# An antibody against the Rv0428c-like SH3 domain

This site posed a problem of mixed chemistry. Its strands offered backbone hydrogen bonds and small hydrophobic patches, but among them lay charges of both signs and a tail rich in glycine and serine. The target was a histone acetyltransferase Rv0428c-like SH3 domain-containing protein, and the binder was an antibody Fv, numbered sequentially along each chain.

Target sequence: MTMPGHLPAGLAPGMRVVIRYLVSPGGSATDALGVLLSRDEHRCAVETRRGPVTIDLSAIVAAKQVPPPPERRRAPRPGTADGSSTGGV

Starting Fv: VH: EVQLVESGGVVVQPGGSLRLSCAASGFSLSSYTMSWVRQAPGKGLEWVSLISPTGSYIYYADSVKGRFTISRDNSKNSLYLQMSSLRAEDTALYYCASYTFEVIKGQLYYKEVWGKGTTVTVSS VL: DIQMTQSPSSLSASVGDRVTITCQASQVVDDELNWYQQKPGKAPKLLIYDATSLQTGVPSRFSGSGSGTDFTFTISSLQPEDIATYYCQQDYDDPRTFGPGTKVDIK

Here is the predicted structure of the unmutated complex.
């Protein structure tokens, strides 16, 4: 969607995002999925299932807003381990 | 210096209430998941509760659900645990712990800080 | 809840010995398995995360291996400062759970 090493200007804190970033030199990409916590000129932070991840923009290869996760039929207890989704709807 | 300092642990009767506090210094809690971990005398470690940076994700162990409430105040750089209906099995050293991940130049770094703990004793 | 077991519950070894501790999860936890060291009177200290990743500042004599349900923690050459209790801990599912610990002493 956008140029590598940049976070699209339309992504704001509070939005649910997926940010694809490079891991290790010459390595594969992986995703940070969750709520965008913050952003500045150099870094952004995403609240993922396993915890918050702060990412240098230089490591980003793609980023976009994603829909909310499907809502569960009954509200789960806080702390459901998958963090990103508590059920399929 | 980076540290977490817990306070509020005392001796309390069964059925009583108690509020634990944890203050961070040398770093901002705002980008950290915070948790309470306890250790009963001579026993292992148990995650009691955790709270995400925004408070949108909160977890309680089944043993404390409905009796304990975790909260954070990022403007005061502090974490809290409100405990009620205390039982003898809640007797433990309570640690405040924090963690976050950072990706810098394609390298993943894990950051973790623990306090020294505060002792809660539930005894008649 | 995912229950964790560890073996042995305690051990004594000589300085320089290779020490191996095993950990088993009651369900698959992929590689979301951490190892902590706790010295008497101190908070736990993370040594290994995600089964095999060495935490910054941790000596290379510590290592971890395994995936799924069966995990191993190794001290390649035991040092006097390694006297502690070692815990495995899964963070695949909440509640995050610790193993019962393995106490390591020097003979």
């Amino acid at each position: 969607m956008t140029m590598p090493g940049h976070l699209p200007a339309g992504l704001a804190p509070g939005m649910r995002v997926v940010i694809r970033y490079l891991v290790s030199p010459g390595g594969s990409a992986t995703d940070a999925l969750g709520v965008l916590l913050s952003r500045d000129e150099h870094r952004c932070a995403v609240e993922t299932r396993r915890g918050p991840v702060t990412i240098d923009l230089s490591a980003i290869v793609a980023a976009k807003q994603v829909p909310p996760p499907p809502e569960r039929r009954r509200a789960p207890r806080p702390g459901t381990a998958d963090g990103s989704s508590t059920g399929g709807v | 210096e980076v540290q977490l300092v817990e306070s509020g642990g005392v001796v309390v009767q069964p059925g009583g209430s108690l509020r634990l506090s944890c203050a961070a210094s040398g770093f901002s809690l705002s980008s950290y998941t915070m948790s309470w971990v306890r250790q009963a005398p001579g026993k292992g470690l148990e995650w009691v509760s955790l709270i995400s940076p925004t408070g949108s994700y909160i977890y309680y162990a089944d043993s404390v659900k409905g009796r304990f409430t975790i909260s954070r105040d990022n403007s005061k750089n502090s974490l809290y645990l409100q405990m009620s209906s205390l039982r003898a099995e809640d007797t433990a050293l309570y640690y405040c712990a924090s963690y976050t991940f950072e990706v810098i130049k394609g390298q993943l770094y894990y950051k973790e800080v623990w306090g020294k703990g505060t002792t809660v004793t539930v005894s008649s | 809840d995912i229950q964790m077991t560890q073996s042995p519950s305690s051990l004594s070894a000589s300085v320089g010995d290779r020490v191996t501790i095993t950990c088993q999860a009651s369900q698959v936890v992929d590689d979301e398995l951490n190892w902590y060291q706790q010295k008497p009177g101190k908070a736990p200290k993370l040594l290994i995360y995600d089964a095999t990743s060495l935490q910054t500042g941790v000596p290379s004599r510590f290592s971890g291996s395994g995936s799924g349900t069966d995990f191993t923690f190794t001290i390649s050459s035991l040092q006097p400062e390694d006297i502690a209790t070692y815990y495995c801990q899964q963070d695949y599912d909440d509640p995050r759970t610790f193993g019962p610990g393995t106490k390591v002493d020097i003979k």

All structures and binding effects here are computed estimates that await experimental confirmation.

At the start, CDR-H3 paired with the target strand from Pro52 to Asp56, and CDR-H2 surrounded target Glu47. Light-chain Glu32, Asp50 and Asp91 formed salt bridges with target Arg50. Each variant was built on and compared with the best design up to that point, called the template.

## The heavy-chain loops

With heavy-chain E102Y, predicted binding went down. Glu102 had formed a salt bridge with target Arg43, which a neutral tyrosine could not reproduce. Losing that charge pair was a plausible cause, although the variant had no reliable pose to inspect. The template was unchanged.

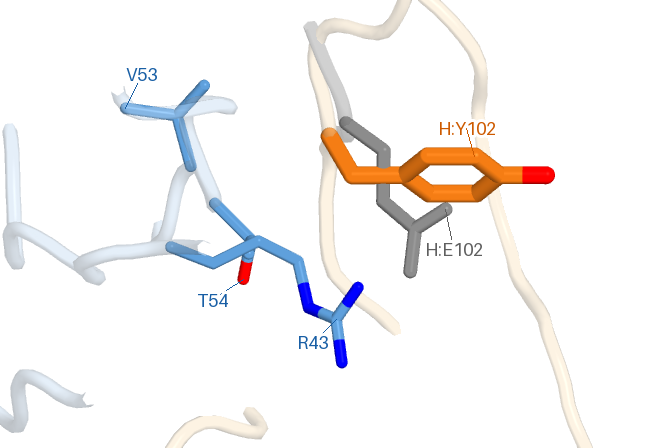
Heavy-chain E102Y near target Arg43, Val53 and Thr54, with the old side chain in gray, the new one in orange and target residues in blue. These views use one predicted model apiece and draw its polar contacts as dashes; some don't hold up in repeat predictions, and the text doesn't count them.

When heavy-chain I58F was introduced, the target was predicted to be held far more tightly. Ile58 in CDR-H2 had made no consistent contact, whereas Phe58 rested against Pro76, Arg77 and Thr86 in the target's tail, perhaps because a broad ring suited those surfaces. The pose shifted, bringing heavy-chain Tyr57 against target Arg49 and letting light-chain Arg96 hydrogen-bond to the target Arg50 backbone. This variant became the template.

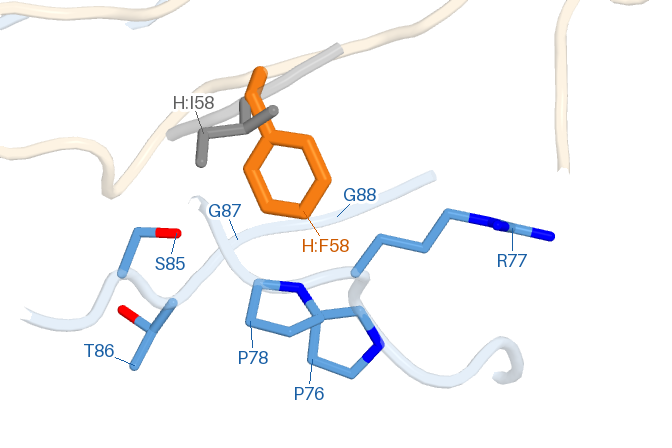
Heavy-chain I58F near target Pro76, Arg77 and Thr86, with the old binder overlaid on the new pose.

As for heavy-chain G106R, modelled binding got much worse. Gly106, at the tip of CDR-H3, had made a backbone hydrogen bond with target Ser24. No dependable pose emerged with arginine, so the cause remained unclear, and the glycine stayed.

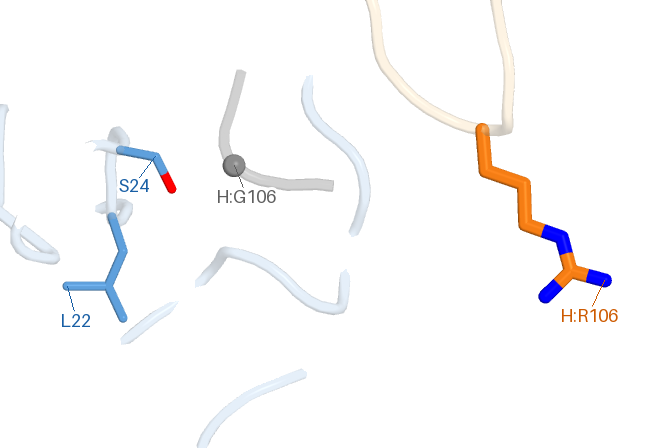
Heavy-chain G106R near target Leu22 and Ser24, overlaid on the template's pose.

After heavy-chain S31G, computed binding moved neither up nor down to any real extent. This CDR-H1 position only grazed target Pro52 with either residue, suggesting that the hydroxyl contributed little. The mutation was not kept.

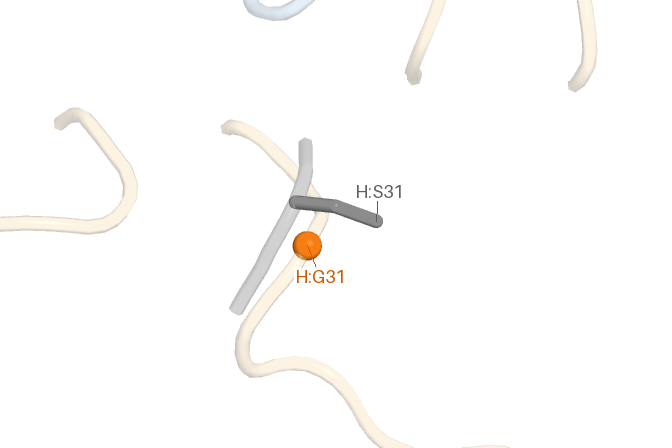
Heavy-chain S31G, with no target residue close enough to be drawn.

## Around Arg50 and Ser24

With light-chain E32K/D50Q, predicted binding fell sharply. Both original carboxylates had paired with target Arg50, and the mutations reversed one charge and neutralized the other. The arginine's surroundings probably became too positive, but no reliable pose was found and neither mutation could be blamed separately. The pair was dropped.

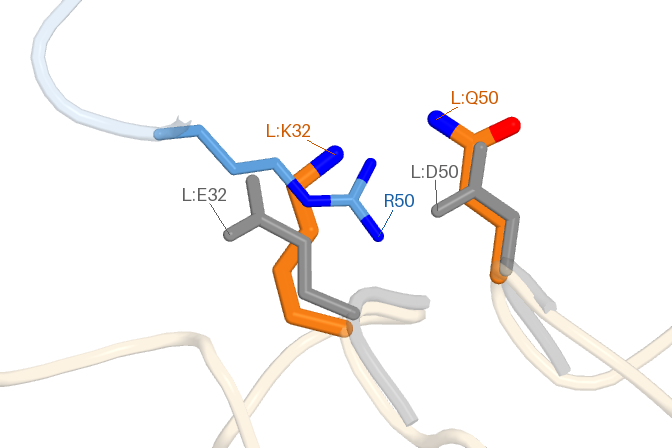
Light-chain E32K/D50Q around target Arg50, overlaid on the template's pose.

Heavy-chain G106S left the target far more weakly held in the model. Ser106 kept the backbone bond to target Ser24 and added contact with Leu22, while the pose shifted. These contacts did not explain the loss, and Gly106 was retained.

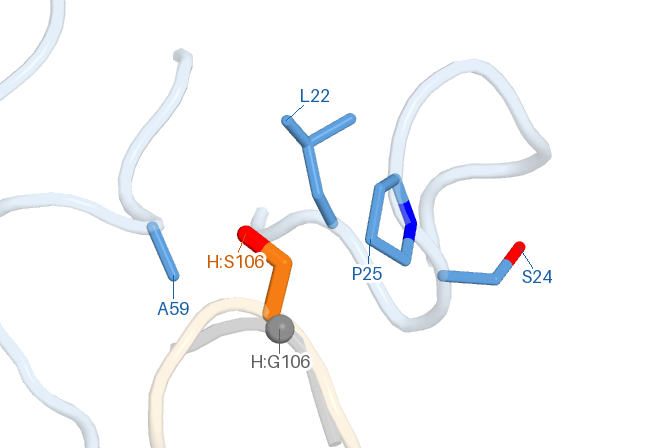
Heavy-chain G106S near target Leu22, Ser24, Pro25 and Ala59.

When it came to heavy-chain Y99G, expected binding got much worse. Tyr99 in CDR-H3 had hydrogen-bonded to the target Arg50 backbone, while glycine only brushed Pro52. The pose shifted, and heavy-chain Tyr57 and light-chain Arg96 lost their contacts with target Arg49 and Arg50. Removing the whole side chain may have deprived this region of support. The variant was discarded.

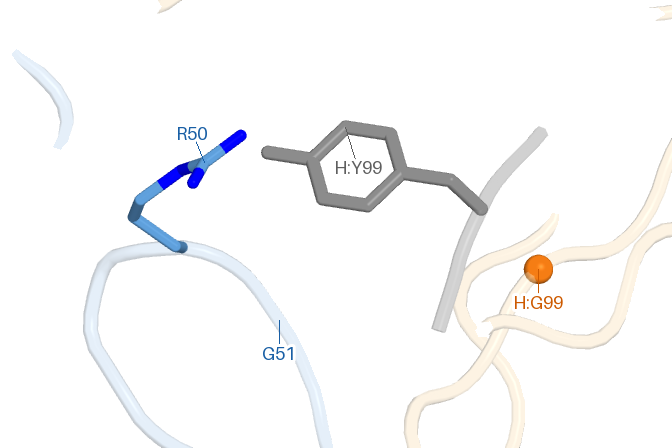
Heavy-chain Y99G beside target Arg50 and Gly51.

Per the model, binding after heavy-chain Y99E/light-chain D94S moved steeply downward. The pair replaced the tyrosine that bonded to target Arg50 and a CDR-L3 aspartate with no regular contact. A carboxylate cannot donate a hydrogen bond to a backbone carbonyl and is costly to bury, but without a trustworthy pose or separate variants this explanation was tentative. Neither mutation was kept.

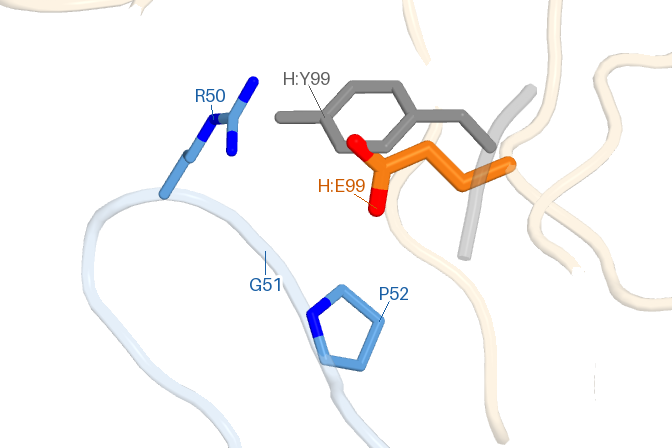
Heavy-chain Y99E near target Arg50, Gly51 and Pro52, overlaid on the template's pose.

## CDR-H2 and the tip of CDR-H3

With heavy-chain P53E, predicted binding dropped a long way, and no pose was dependable. Pro53 had nestled against target Leu37, Glu47 and Pro52. Glutamate probably fitted badly because it put a negative charge beside Glu47 and removed a rigid, nonpolar ring. The proline stayed.

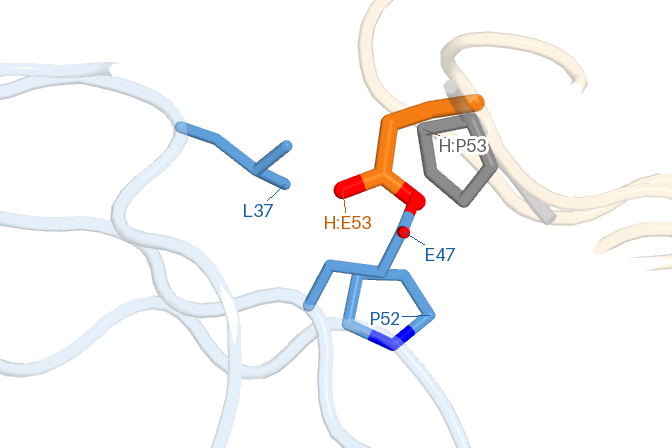
Heavy-chain P53E near target Leu37, Glu47 and Pro52, overlaid on the template's pose.

Under heavy-chain F58T/G106L, the target was expected to be held much more weakly. The pair removed the ring that lay against the target's tail and added bulk next to target Ser24. Either could have mattered, and the variant gave no reliable pose. It was set aside.

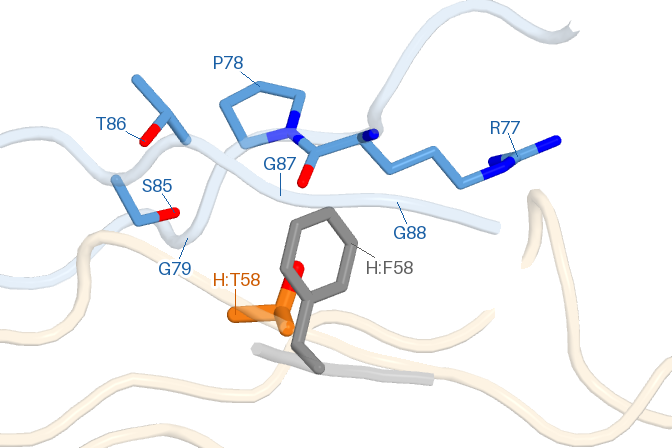
Heavy-chain F58T near target Arg77, Pro78 and Thr86, overlaid on the template's pose.

For heavy-chain G106R/light-chain E32K, modelled binding got better. In a shifted pose, Arg106 kept the backbone bond to target Ser24 and leaned on Leu22. Lys32 still lay against target Arg50, but a salt bridge had become a close approach of like charges. The contacts did not account for the gain, especially since G106R alone and E32K with D50Q had both fared badly. The effects evidently depended on context, and the pair entered the template together.

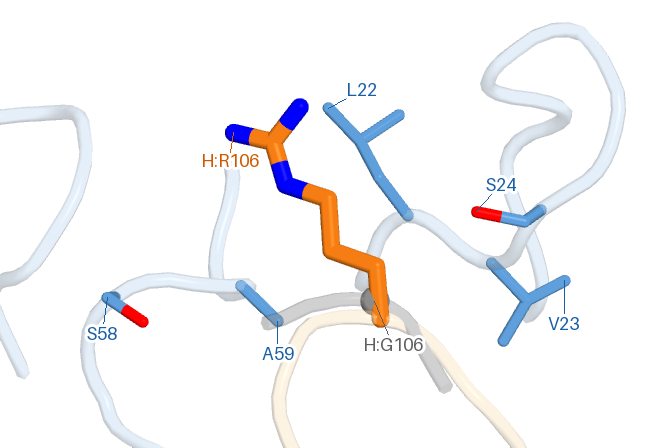
Heavy-chain G106R near target Leu22, Val23 and Ser24.

After heavy-chain I51L, computed binding moved downward. Leu51 reached target Thr86, where Ile51 had made no lasting contact. As the pose shifted, light-chain Asp91 gained a backbone hydrogen bond to target Arg49 and light-chain Asp94 a salt bridge with it, while heavy-chain Tyr99 lost its bond to the target Arg50 backbone. This exchange offered no clear reason for the decline. Ile51 was retained.

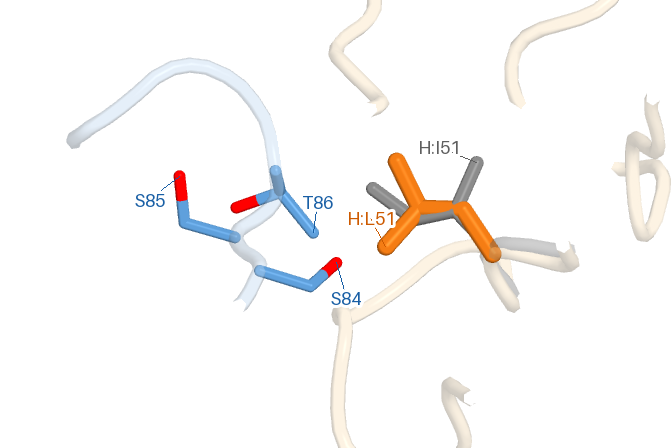
Heavy-chain I51L near target Ser84, Ser85 and Thr86, with the old binder overlaid on the new pose.

With heavy-chain F58Y/E102T, predicted binding went down. Phe58 had no persistent contact in this template, whereas Tyr58, in a shifted pose, spread along the target's tail and hydrogen-bonded to the backbones of Ala75 and Val89. Glu102 had been only lightly touching target Arg43 and Thr54, and Thr102 grazed just Thr54. Losing the acid near Arg43 may have outweighed the new contacts, consistent with E102Y, but the effects were not separated. The pair was not adopted.

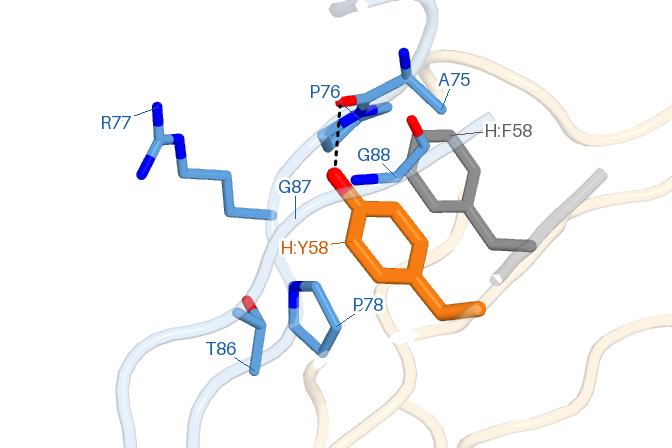
Heavy-chain F58Y near target Ala75, Arg77, Pro78 and Thr86.

Heavy-chain R106K/light-chain D91S left the target far less tightly held in the prediction. The binder took a different pose, in which Lys106 had lost the arginine's contacts with target Leu22 and Ser24. Ser91 only skimmed target Gly87 and Gly88, whereas Asp91 had formed a salt bridge with Arg50. Either anchor may have helped orient the Fv, and both original residues stayed.

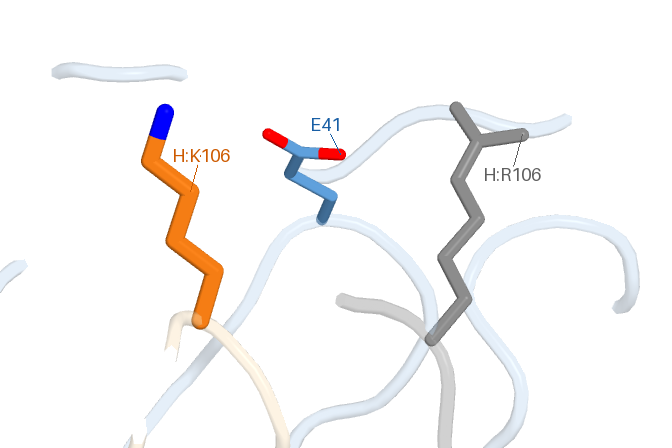
Heavy-chain R106K near target Glu41, with the old binder overlaid on the new pose.

## The base of CDR-H3 and neighboring loops

As for heavy-chain Y99L/Y110K, expected binding improved. Leu99 gave up the tyrosine's hydrogen bond and only brushed target Arg50 and Pro52, while position 110 made no stable contact before or after. The pose shifted so that light-chain Asp91 and Arg96 formed backbone-mediated hydrogen bonds with target Arg49, and light-chain Asp94 formed a salt bridge with it. The benefit may have been indirect, although some of these contacts had also appeared with I51L. Neither mutation could be credited alone, and both joined the template.

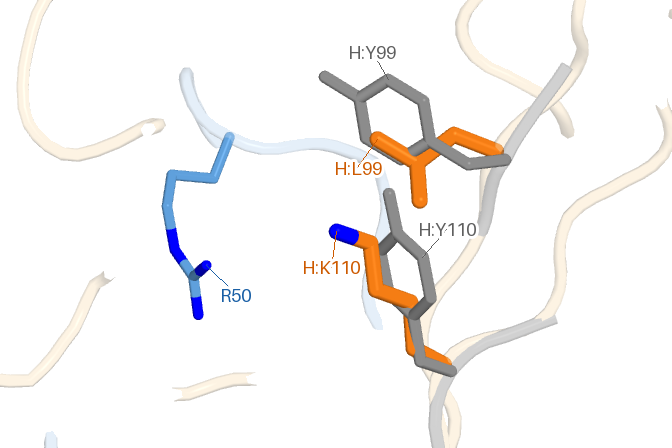
Heavy-chain Y99L/Y110K with target Arg50, the old binder overlaid on the new pose.

Per the model, binding after heavy-chain Y32S/I104W stayed about level. Position 32 grazed target Pro52 either way, and Trp104 lost the isoleucine's faint contact with target Arg43 and Asp56. Heavy-chain Thr100 exchanged its hydrogen bond to target Pro52 for packing, and heavy-chain Lys105 lost a backbone bond to target Asp56. The strand edge apparently tolerated these adjustments, and the template was unchanged.

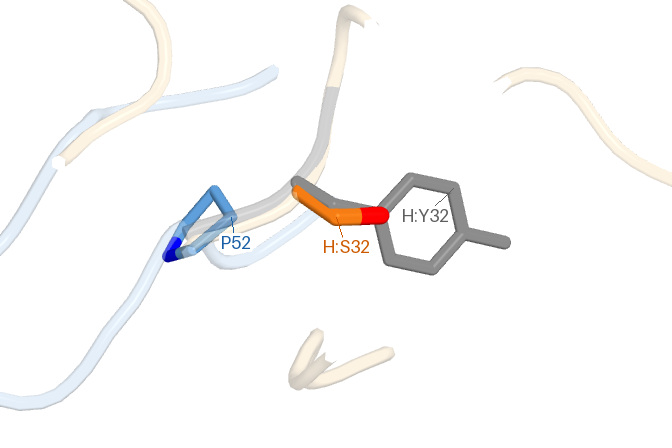
Heavy-chain Y32S near target Pro52.

With heavy-chain Y59W, predicted binding essentially stayed put. The pose shifted, but neither ring held a contact with the target, so the larger one apparently had nothing to add. Tyr59 was retained.

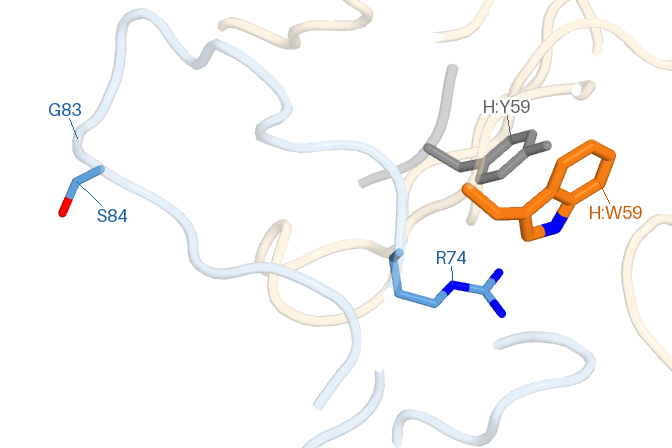
Heavy-chain Y59W near target Arg74, Gly83 and Ser84.

With heavy-chain S52K in place, the target was predicted to be held far more weakly. Ser52 had sat against target Glu47 and hydrogen-bonded to it. Lysine offered a complementary charge but was probably too long for this snug position, though no reliable pose was available to confirm that. The serine stayed.

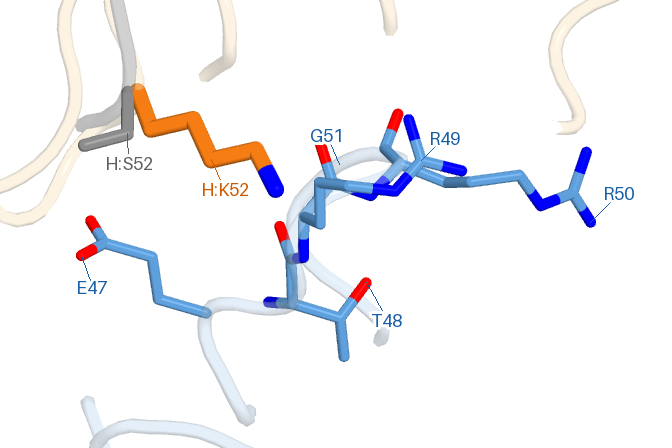
Heavy-chain S52K near target Glu47, Arg49 and Arg50, overlaid on the template's pose.

## What the target wanted

The best design carried heavy-chain I58F/Y99L/G106R/Y110K and light-chain E32K. It had a confidently modelled interface and was predicted to bind far better than the starting Fv.

Final Fv: VH: EVQLVESGGVVVQPGGSLRLSCAASGFSLSSYTMSWVRQAPGKGLEWVSLISPTGSYFYYADSVKGRFTISRDNSKNSLYLQMSSLRAEDTALYYCASLTFEVIKRQLYKKEVWGKGTTVTVSS VL: DIQMTQSPSSLSASVGDRVTITCQASQVVDDKLNWYQQKPGKAPKLLIYDATSLQTGVPSRFSGSGSGTDFTFTISSLQPEDIATYYCQQDYDDPRTFGPGTKVDIK

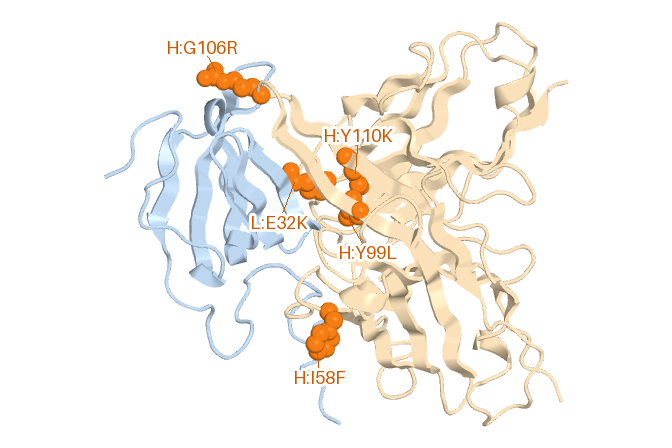
The final complex, with the target in pale blue, the binder in pale orange and side chains that differ from the start as orange spheres.

The predictions favored a CDR-H3 paired along the target strand, with hydrophobic heavy-chain Phe101 against target Val53 and heavy-chain Val103 against target Tyr21 and Ile55. An acid at heavy-chain 102 suited target Arg43. Around target Glu47, they favored the small hydroxyl residues Ser52, Thr54 and Ser56 of the heavy chain, together with its compact Pro53. Heavy-chain Phe58 supplied a ring for the tail.

Target Arg49 and Arg50 were met by light-chain Asp50, Asp91 and Asp94, with backbone bonds from the target to light-chain Arg96 and packing from heavy-chain Tyr57. Heavy-chain 99 appeared to suit a sizable uncharged residue. Heavy-chain Arg106 was favored only alongside light-chain Lys32, and heavy-chain Leu99 was tested only with Lys110, so each pair is best kept together.

The predictions argued against long or acidic side chains crowding target Glu47, emptying heavy-chain 99, and combinations that removed light-chain Asp50 or Asp91. Changes at heavy-chain 31, 32, 59 and 104 made little predicted difference, and added contacts alone did not reliably signal a better design.